The target is Holliday junction resolvase from Veillonella: MIKIKLDLEYPSLNEYIQAERSNRYKGAKLKKDYTEATQLMVARYRGAVKSKADIHFEWHTSRRVDPDNLDFARKFILDGLVRAGVLIDDNQAYIGRLSSEVVKDKQGYVIVMIKEQGYDVK

The starting design is a 65-residue minibinder: NEIEDDDDGFTFASIEDAIEYIKEYIEKIKEHSKSDDKHSRRLIRGYAKALIKALKVLIRMLEAQ

The site centres on a helical stretch of the target, with acidic Asp33 and Glu36 beside Tyr34 and nonpolar Ala37, Leu40 and Met41. The target's Glu15 and loop residues Asp7 and Arg44 add further charges. Every effect on binding here is a prediction from scoring computer-built structures, with nothing measured.

## Round 1

Problem: Binder Phe10 rests on target Arg44, and Ala50 on target Met41. How do Phe10→Tyr and Ala50→Pro fare?

Solution: They score about level with the baseline, which stays. Tyr10 keeps its contact, Pro50 only grazes Met41, and salt bridges to target Arg44 and Asp7 disappear.

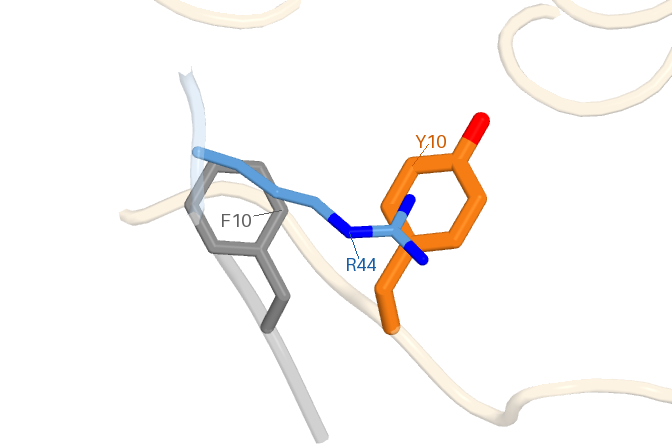
Phe10→Tyr beside target Arg44, with the old side chain gray, the new orange and the target blue. In every panel, a dashed line is a polar contact in that particular model; the text goes by what most predictions agree on, which may be fewer bonds.

## Round 2

Problem: Binder Tyr25 hydrogen-bonds to target Leu40's backbone, Arg42 pairs with target Glu9 and Glu15, and Gly46 skims target Asp7, Leu8 and Met41. What follows Tyr25→Asp, Arg42→Lys and Gly46→Ile?

Solution: The variant ranks far worse and is dropped. Ile46 packs against target Leu8 and Met41, Asp25 loses the hydrogen bond, and Lys42 trades both salt bridges for a backbone bond. Lost pairing, crowding or charge beside a nonpolar patch could be responsible.

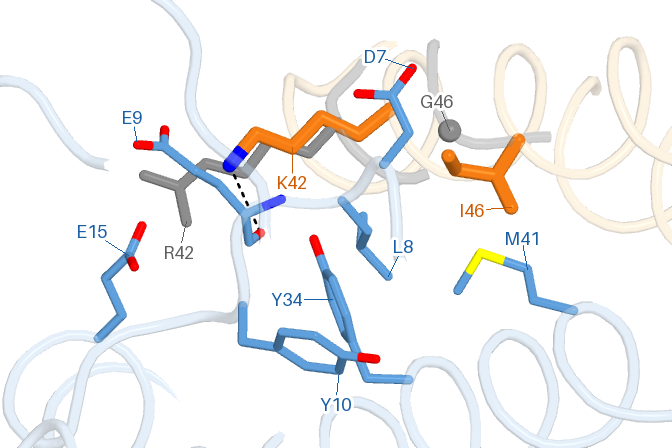
Arg42→Lys and Gly46→Ile near target Leu8, Glu9, Glu15 and Met41.

## Round 3

Problem: Binder loop residue Asp8 grazes target Tyr45, while Tyr21, in the first helix, hydrogen-bonds to target Leu40's backbone. What do Asp8→Met and Tyr21→Ile do?

Solution: The pair scores above the baseline and is carried forward. Ile21 packs against target Leu40 and Ala43, Met8 makes little contact, and binder Phe10 gains contacts with target Ile2, Tyr45 and Arg44's backbone. A compact nonpolar residue at 21 may let the loop settle closer.

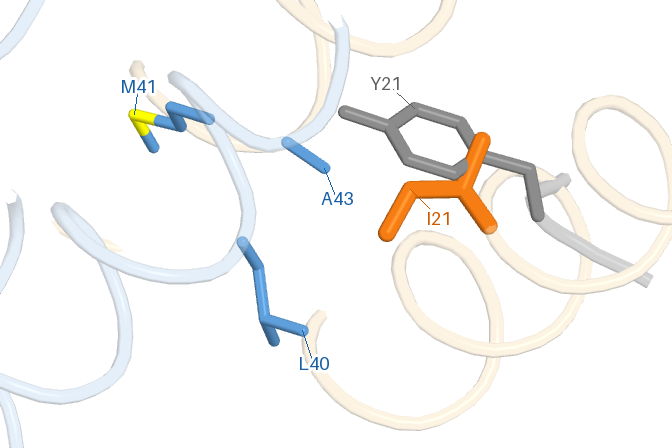
Tyr21→Ile near target Leu40, Met41 and Ala43.

## Round 4

Problem: Binder Asp6 and Lys53 both touch target Lys5, and pair with target Arg44 and Asp7 respectively. Do Asp6→Glu and Lys53→Glu matter?

Solution: The ranking hardly moves, and the baseline stays. Both salt bridges vanish, suggesting that neither is essential.

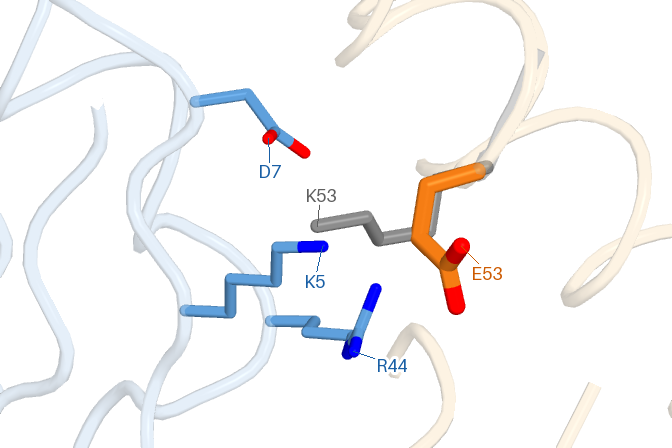
Lys53→Glu with target Lys5, Asp7 and Arg44.

## Round 5

Problem: Binder Phe10 sits among target Ile2, Arg44, Tyr45 and Ala48; Thr11 brushes that arginine, and Leu62 has no lasting contact. What comes of Phe10→Glu, Thr11→Pro and Leu62→Ile?

Solution: A near tie leaves the baseline in place. Glu10 packs less, while Pro11 and Ile62 contribute little contact. New backbone hydrogen bonds and a salt bridge from binder Asp7 to target Lys5 may compensate.

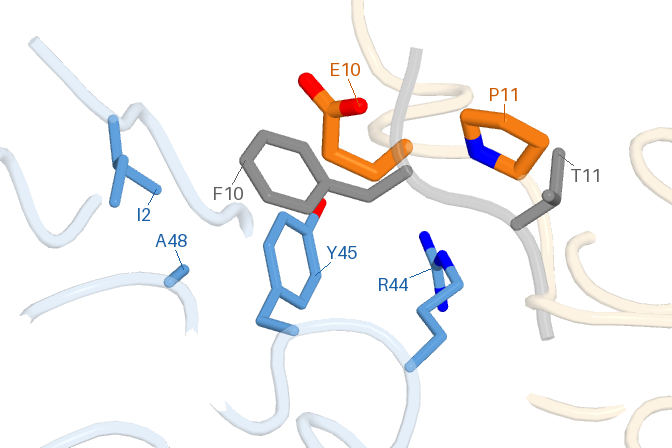
Phe10→Glu and Thr11→Pro near target Ile2, Arg44, Tyr45 and Ala48.

## Round 6

Problem: Binder Phe10 occupies that same patch, Lys28 pairs with target Glu36, and His32 leans on target Asp33. How do Phe10→Tyr, Lys28→His and His32→Lys compare?

Solution: They rank about equal and are not kept. Tyr10 preserves most contacts. His28 loses its salt bridge, perhaps offset by Lys32 forming one with target Asp33, though near the target's positive Lys29.

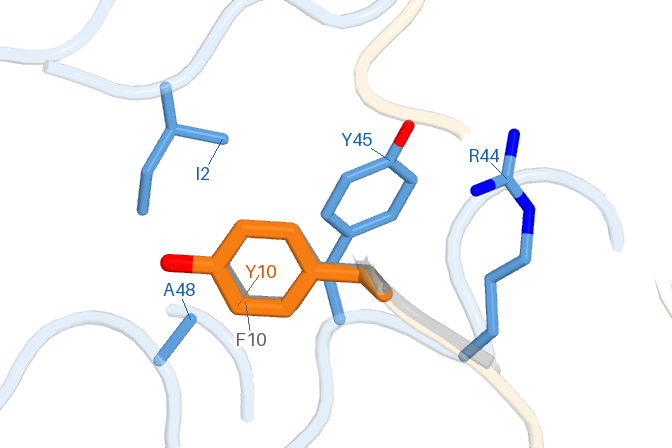
Phe10→Tyr among target Ile2, Arg44, Tyr45 and Ala48.

## Round 7

Problem: Binder Ile21 touches target Leu40 and Ala43, Lys38 pairs with target Glu15, and Leu43 meets target Leu8, Asp33 and Tyr34. What about Ile21→Pro, Lys38→Tyr and Leu43→Met?

Solution: Inferior by the score, this variant is discarded. Pro21 loses its packing, Tyr38 the salt bridge and Met43 the Leu8 contact, while binder Phe10 loosens. Proline may also distort the first helix.

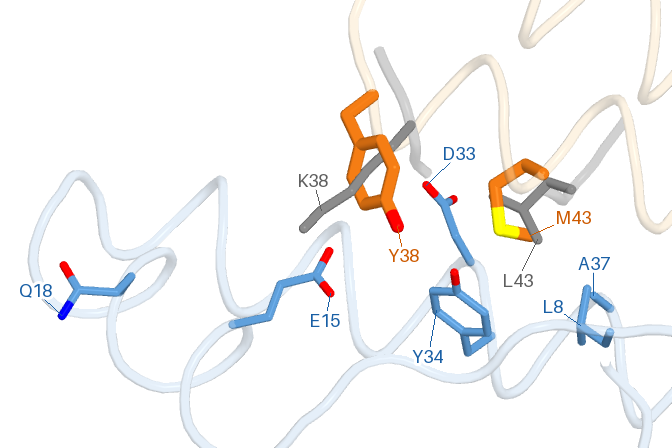
Leu43→Met and Lys38→Tyr near target Leu8, Glu15, Asp33 and Tyr34.

## Round 8

Problem: Binder Asp5 skims target Lys3 and Lys5, and Leu43 lies against target Leu8, Asp33 and Tyr34. Where do Asp5→Pro and Leu43→Phe rank?

Solution: They rank alongside the baseline, which stands. Pro5 makes no stable contact. Phe43 additionally reaches target Ala37, possibly balancing the lost salt bridge between binder Arg42 and target Glu9.

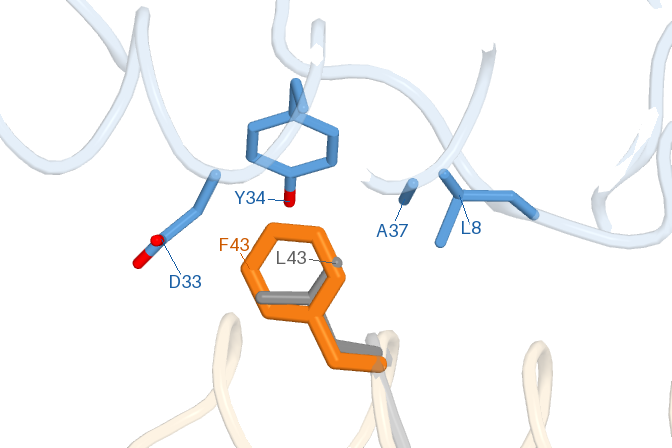
Leu43→Phe with target Leu8, Asp33, Tyr34 and Ala37.

## Round 9

Problem: Binder Lys28 contacts target Glu36 and Leu40, His39 nestles among target Glu15, Leu30 and Tyr34, and Gly46 grazes target Asp7 and Met41. What follows Lys28→Phe, His39→Phe and Gly46→Lys?

Solution: The design scores far below the baseline and is dropped. It cannot be placed reliably, so its contacts are unknown. Phenylalanine cannot reproduce His39's hydrogen bond to target Tyr34, and lysine may not fit at 46.

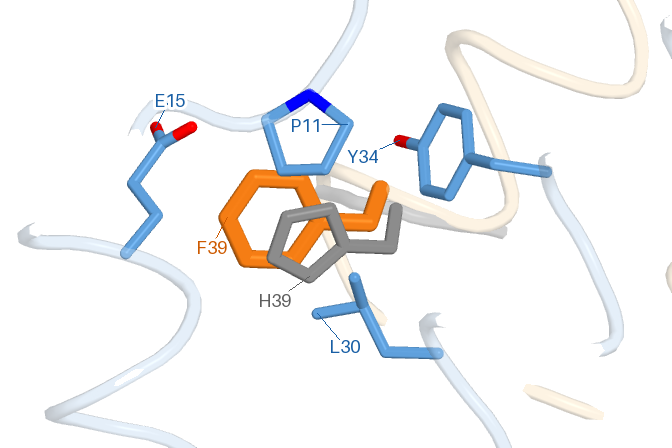
His39→Phe, overlaid on the earlier pose, near target Pro11, Glu15, Leu30 and Tyr34.

## Round 10

Problem: Binder Met8 brushes target Arg44, Phe12 rests on it, and Tyr25 packs and hydrogen-bonds with target Leu40. How do Met8→Asp, Phe12→Tyr and Tyr25→Phe fare?

Solution: Superior by the score, this becomes the baseline. Restored Asp8 now pairs with target Arg44 and hydrogen-bonds to target Tyr45, while Tyr12 keeps its packing. Phe25 loses the hydrogen bond but covers target Leu40 and Met41. Both charge pairing and nonpolar coverage plausibly help.

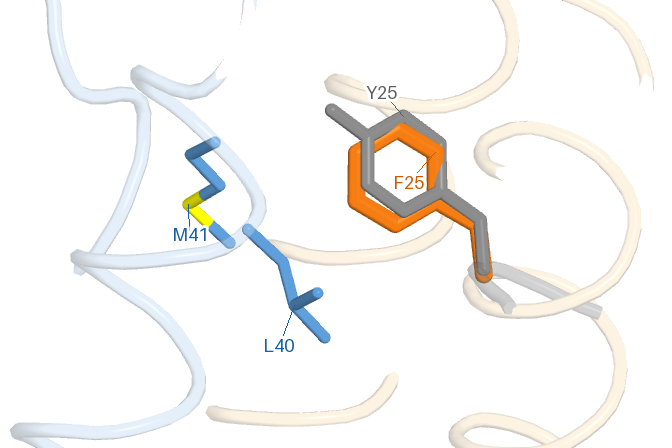
Tyr25→Phe beside target Leu40 and Met41.

## Round 11

Problem: Along the binder's first helix, Glu24 touches target Leu40, Lys28 target Glu36 and Leu40, and His32 target Asp33. What do Glu24→Gln, Lys28→Met and His32→Phe do?

Solution: The score is similar, so the baseline remains. Gln24 and Met28 make only faint contact, while Phe32 keeps its packing. Reduced repulsion between binder Glu31 and target Asp33 may offset the losses.

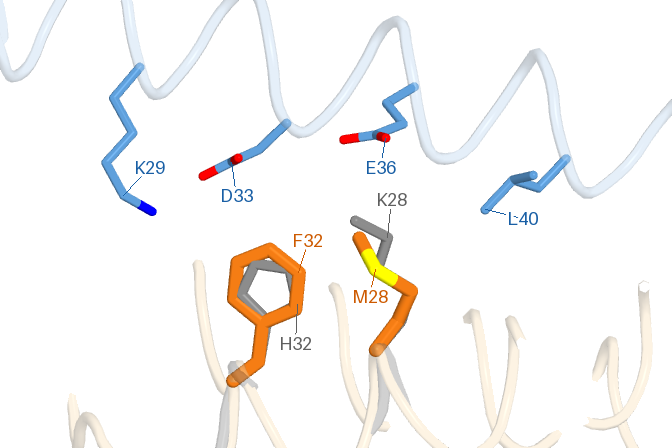
Lys28→Met and His32→Phe near target Lys29, Asp33, Glu36 and Leu40.

## Round 12

Problem: Binder Glu2 scarcely reaches target Lys5, and His32 rests on target Asp33. Do Glu2→Lys and His32→Tyr shift the ranking?

Solution: They make no appreciable difference and are not kept. Lys2 has no lasting partner. Tyr32 adds a hydrogen bond to target Asp33, apparently worth little.

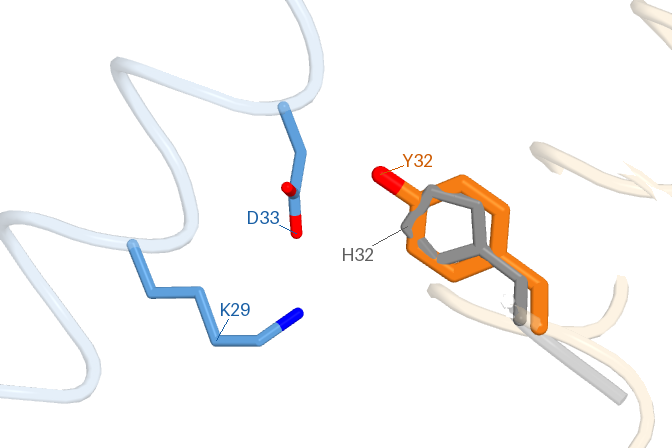
His32→Tyr beside target Lys29 and Asp33.

## Round 13

Problem: Binder Tyr12, Ile21 and Ala50 lie against target Arg44, Leu40 and Met41 respectively. What comes of Tyr12→Thr, Ile21→Asn and Ala50→Ser?

Solution: The result ranks worse and is set aside. All three contacts fade, probably because small polar side chains cover these surfaces poorly.

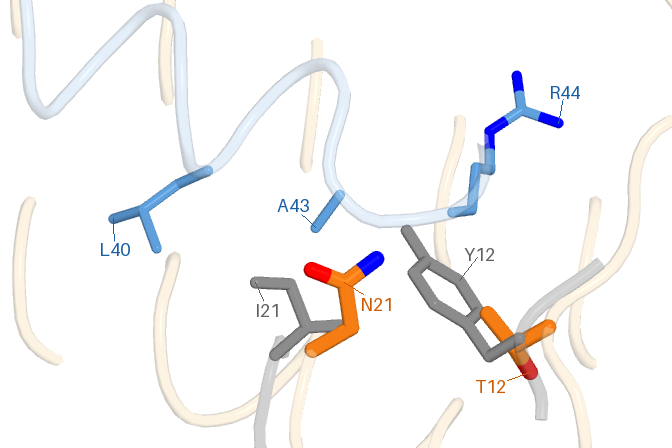
Tyr12→Thr and Ile21→Asn near target Leu40, Ala43 and Arg44.

## Round 14

Problem: Binder Asp8 engages target Arg44 and Tyr45, and Tyr12 rests on that arginine. How do Asp8→Ser and Tyr12→Thr compare?

Solution: They score below the baseline, which holds. Ser8 only brushes target Tyr45 and Thr12 loses steady contact, suggesting that the loop's hold here matters.

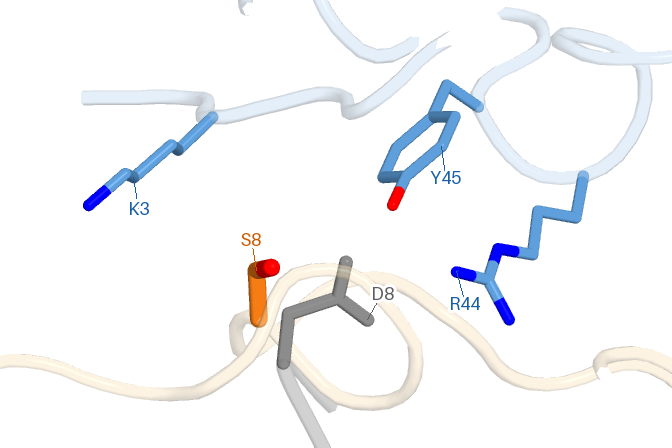
Asp8→Ser with target Lys3, Arg44 and Tyr45.

## Round 15

Problem: Binder Thr11 skims target Arg44, and Glu24 leans on target Leu40. What about Thr11→Leu and Glu24→Lys?

Solution: With the score nearly unchanged, the baseline stays. Both new residues merely graze those partners, so these positions seem peripheral.

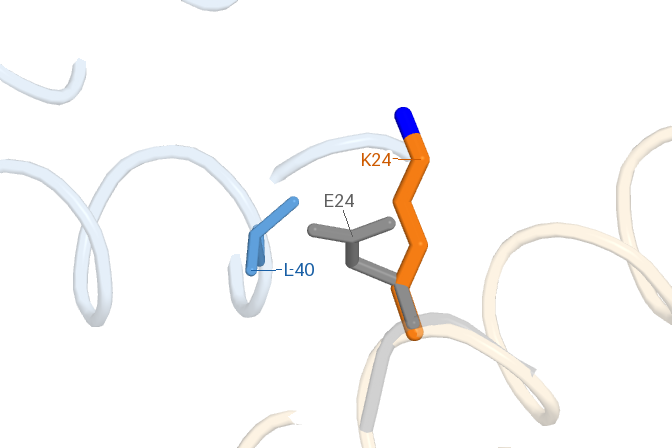
Glu24→Lys beside target Leu40.

## Round 16

Problem: Binder Glu4 and Glu20 lack stable contacts, while Lys28 meets target Glu36 and Leu40. Where do Glu4→Asp, Glu20→Lys and Lys28→Met rank?

Solution: They roughly match the baseline and are not adopted. Asp4 and Lys20 remain unengaged. Met28 keeps the Leu40 packing without the Glu36 salt bridge, which again looks dispensable.

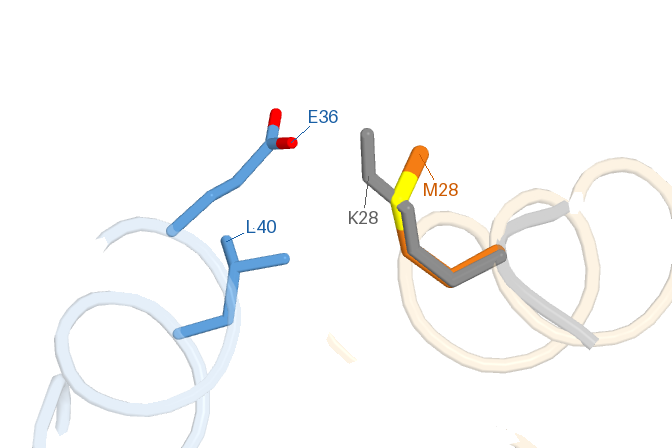
Lys28→Met with target Glu36 and Leu40.

## What the target favors

The best design, from round 10, ranks far better than the start and has a confidently predicted interface: NEIEDDDDGFTYASIEDAIEIIKEFIEKIKEHSKSDDKHSRRLIRGYAKALIKALKVLIRMLEAQ

Its net changes are Phe12→Tyr, Tyr21→Ile and Tyr25→Phe.

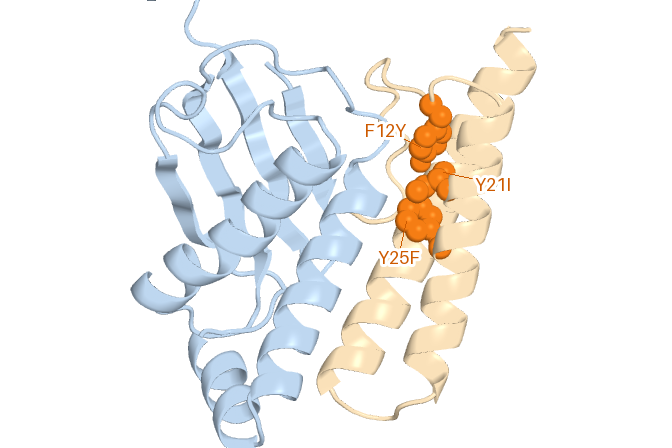
The final complex, with the target pale blue, the binder pale orange and changed side chains as orange spheres.

The predictions favor nonpolar coverage of target Leu40 and Met41, supplied by binder Ile21, Phe25, Tyr47 and Ala50. Around target Arg44 and Tyr45, they favor a binder loop with an acid at 8 and an aromatic ring at 12, while position 10 is more tolerant. Binder Lys38 and Arg42 complement target Glu15, His39 hydrogen-bonds to target Tyr34, and leucine or phenylalanine serves at 43.

Binder positions 24, 28 and 32 accept several substitutions. The predictions disfavor designs with bulk at 46, proline or asparagine at 21, aspartate at 25 or threonine at 12, although each came with other changes, so individual blame remains an inference.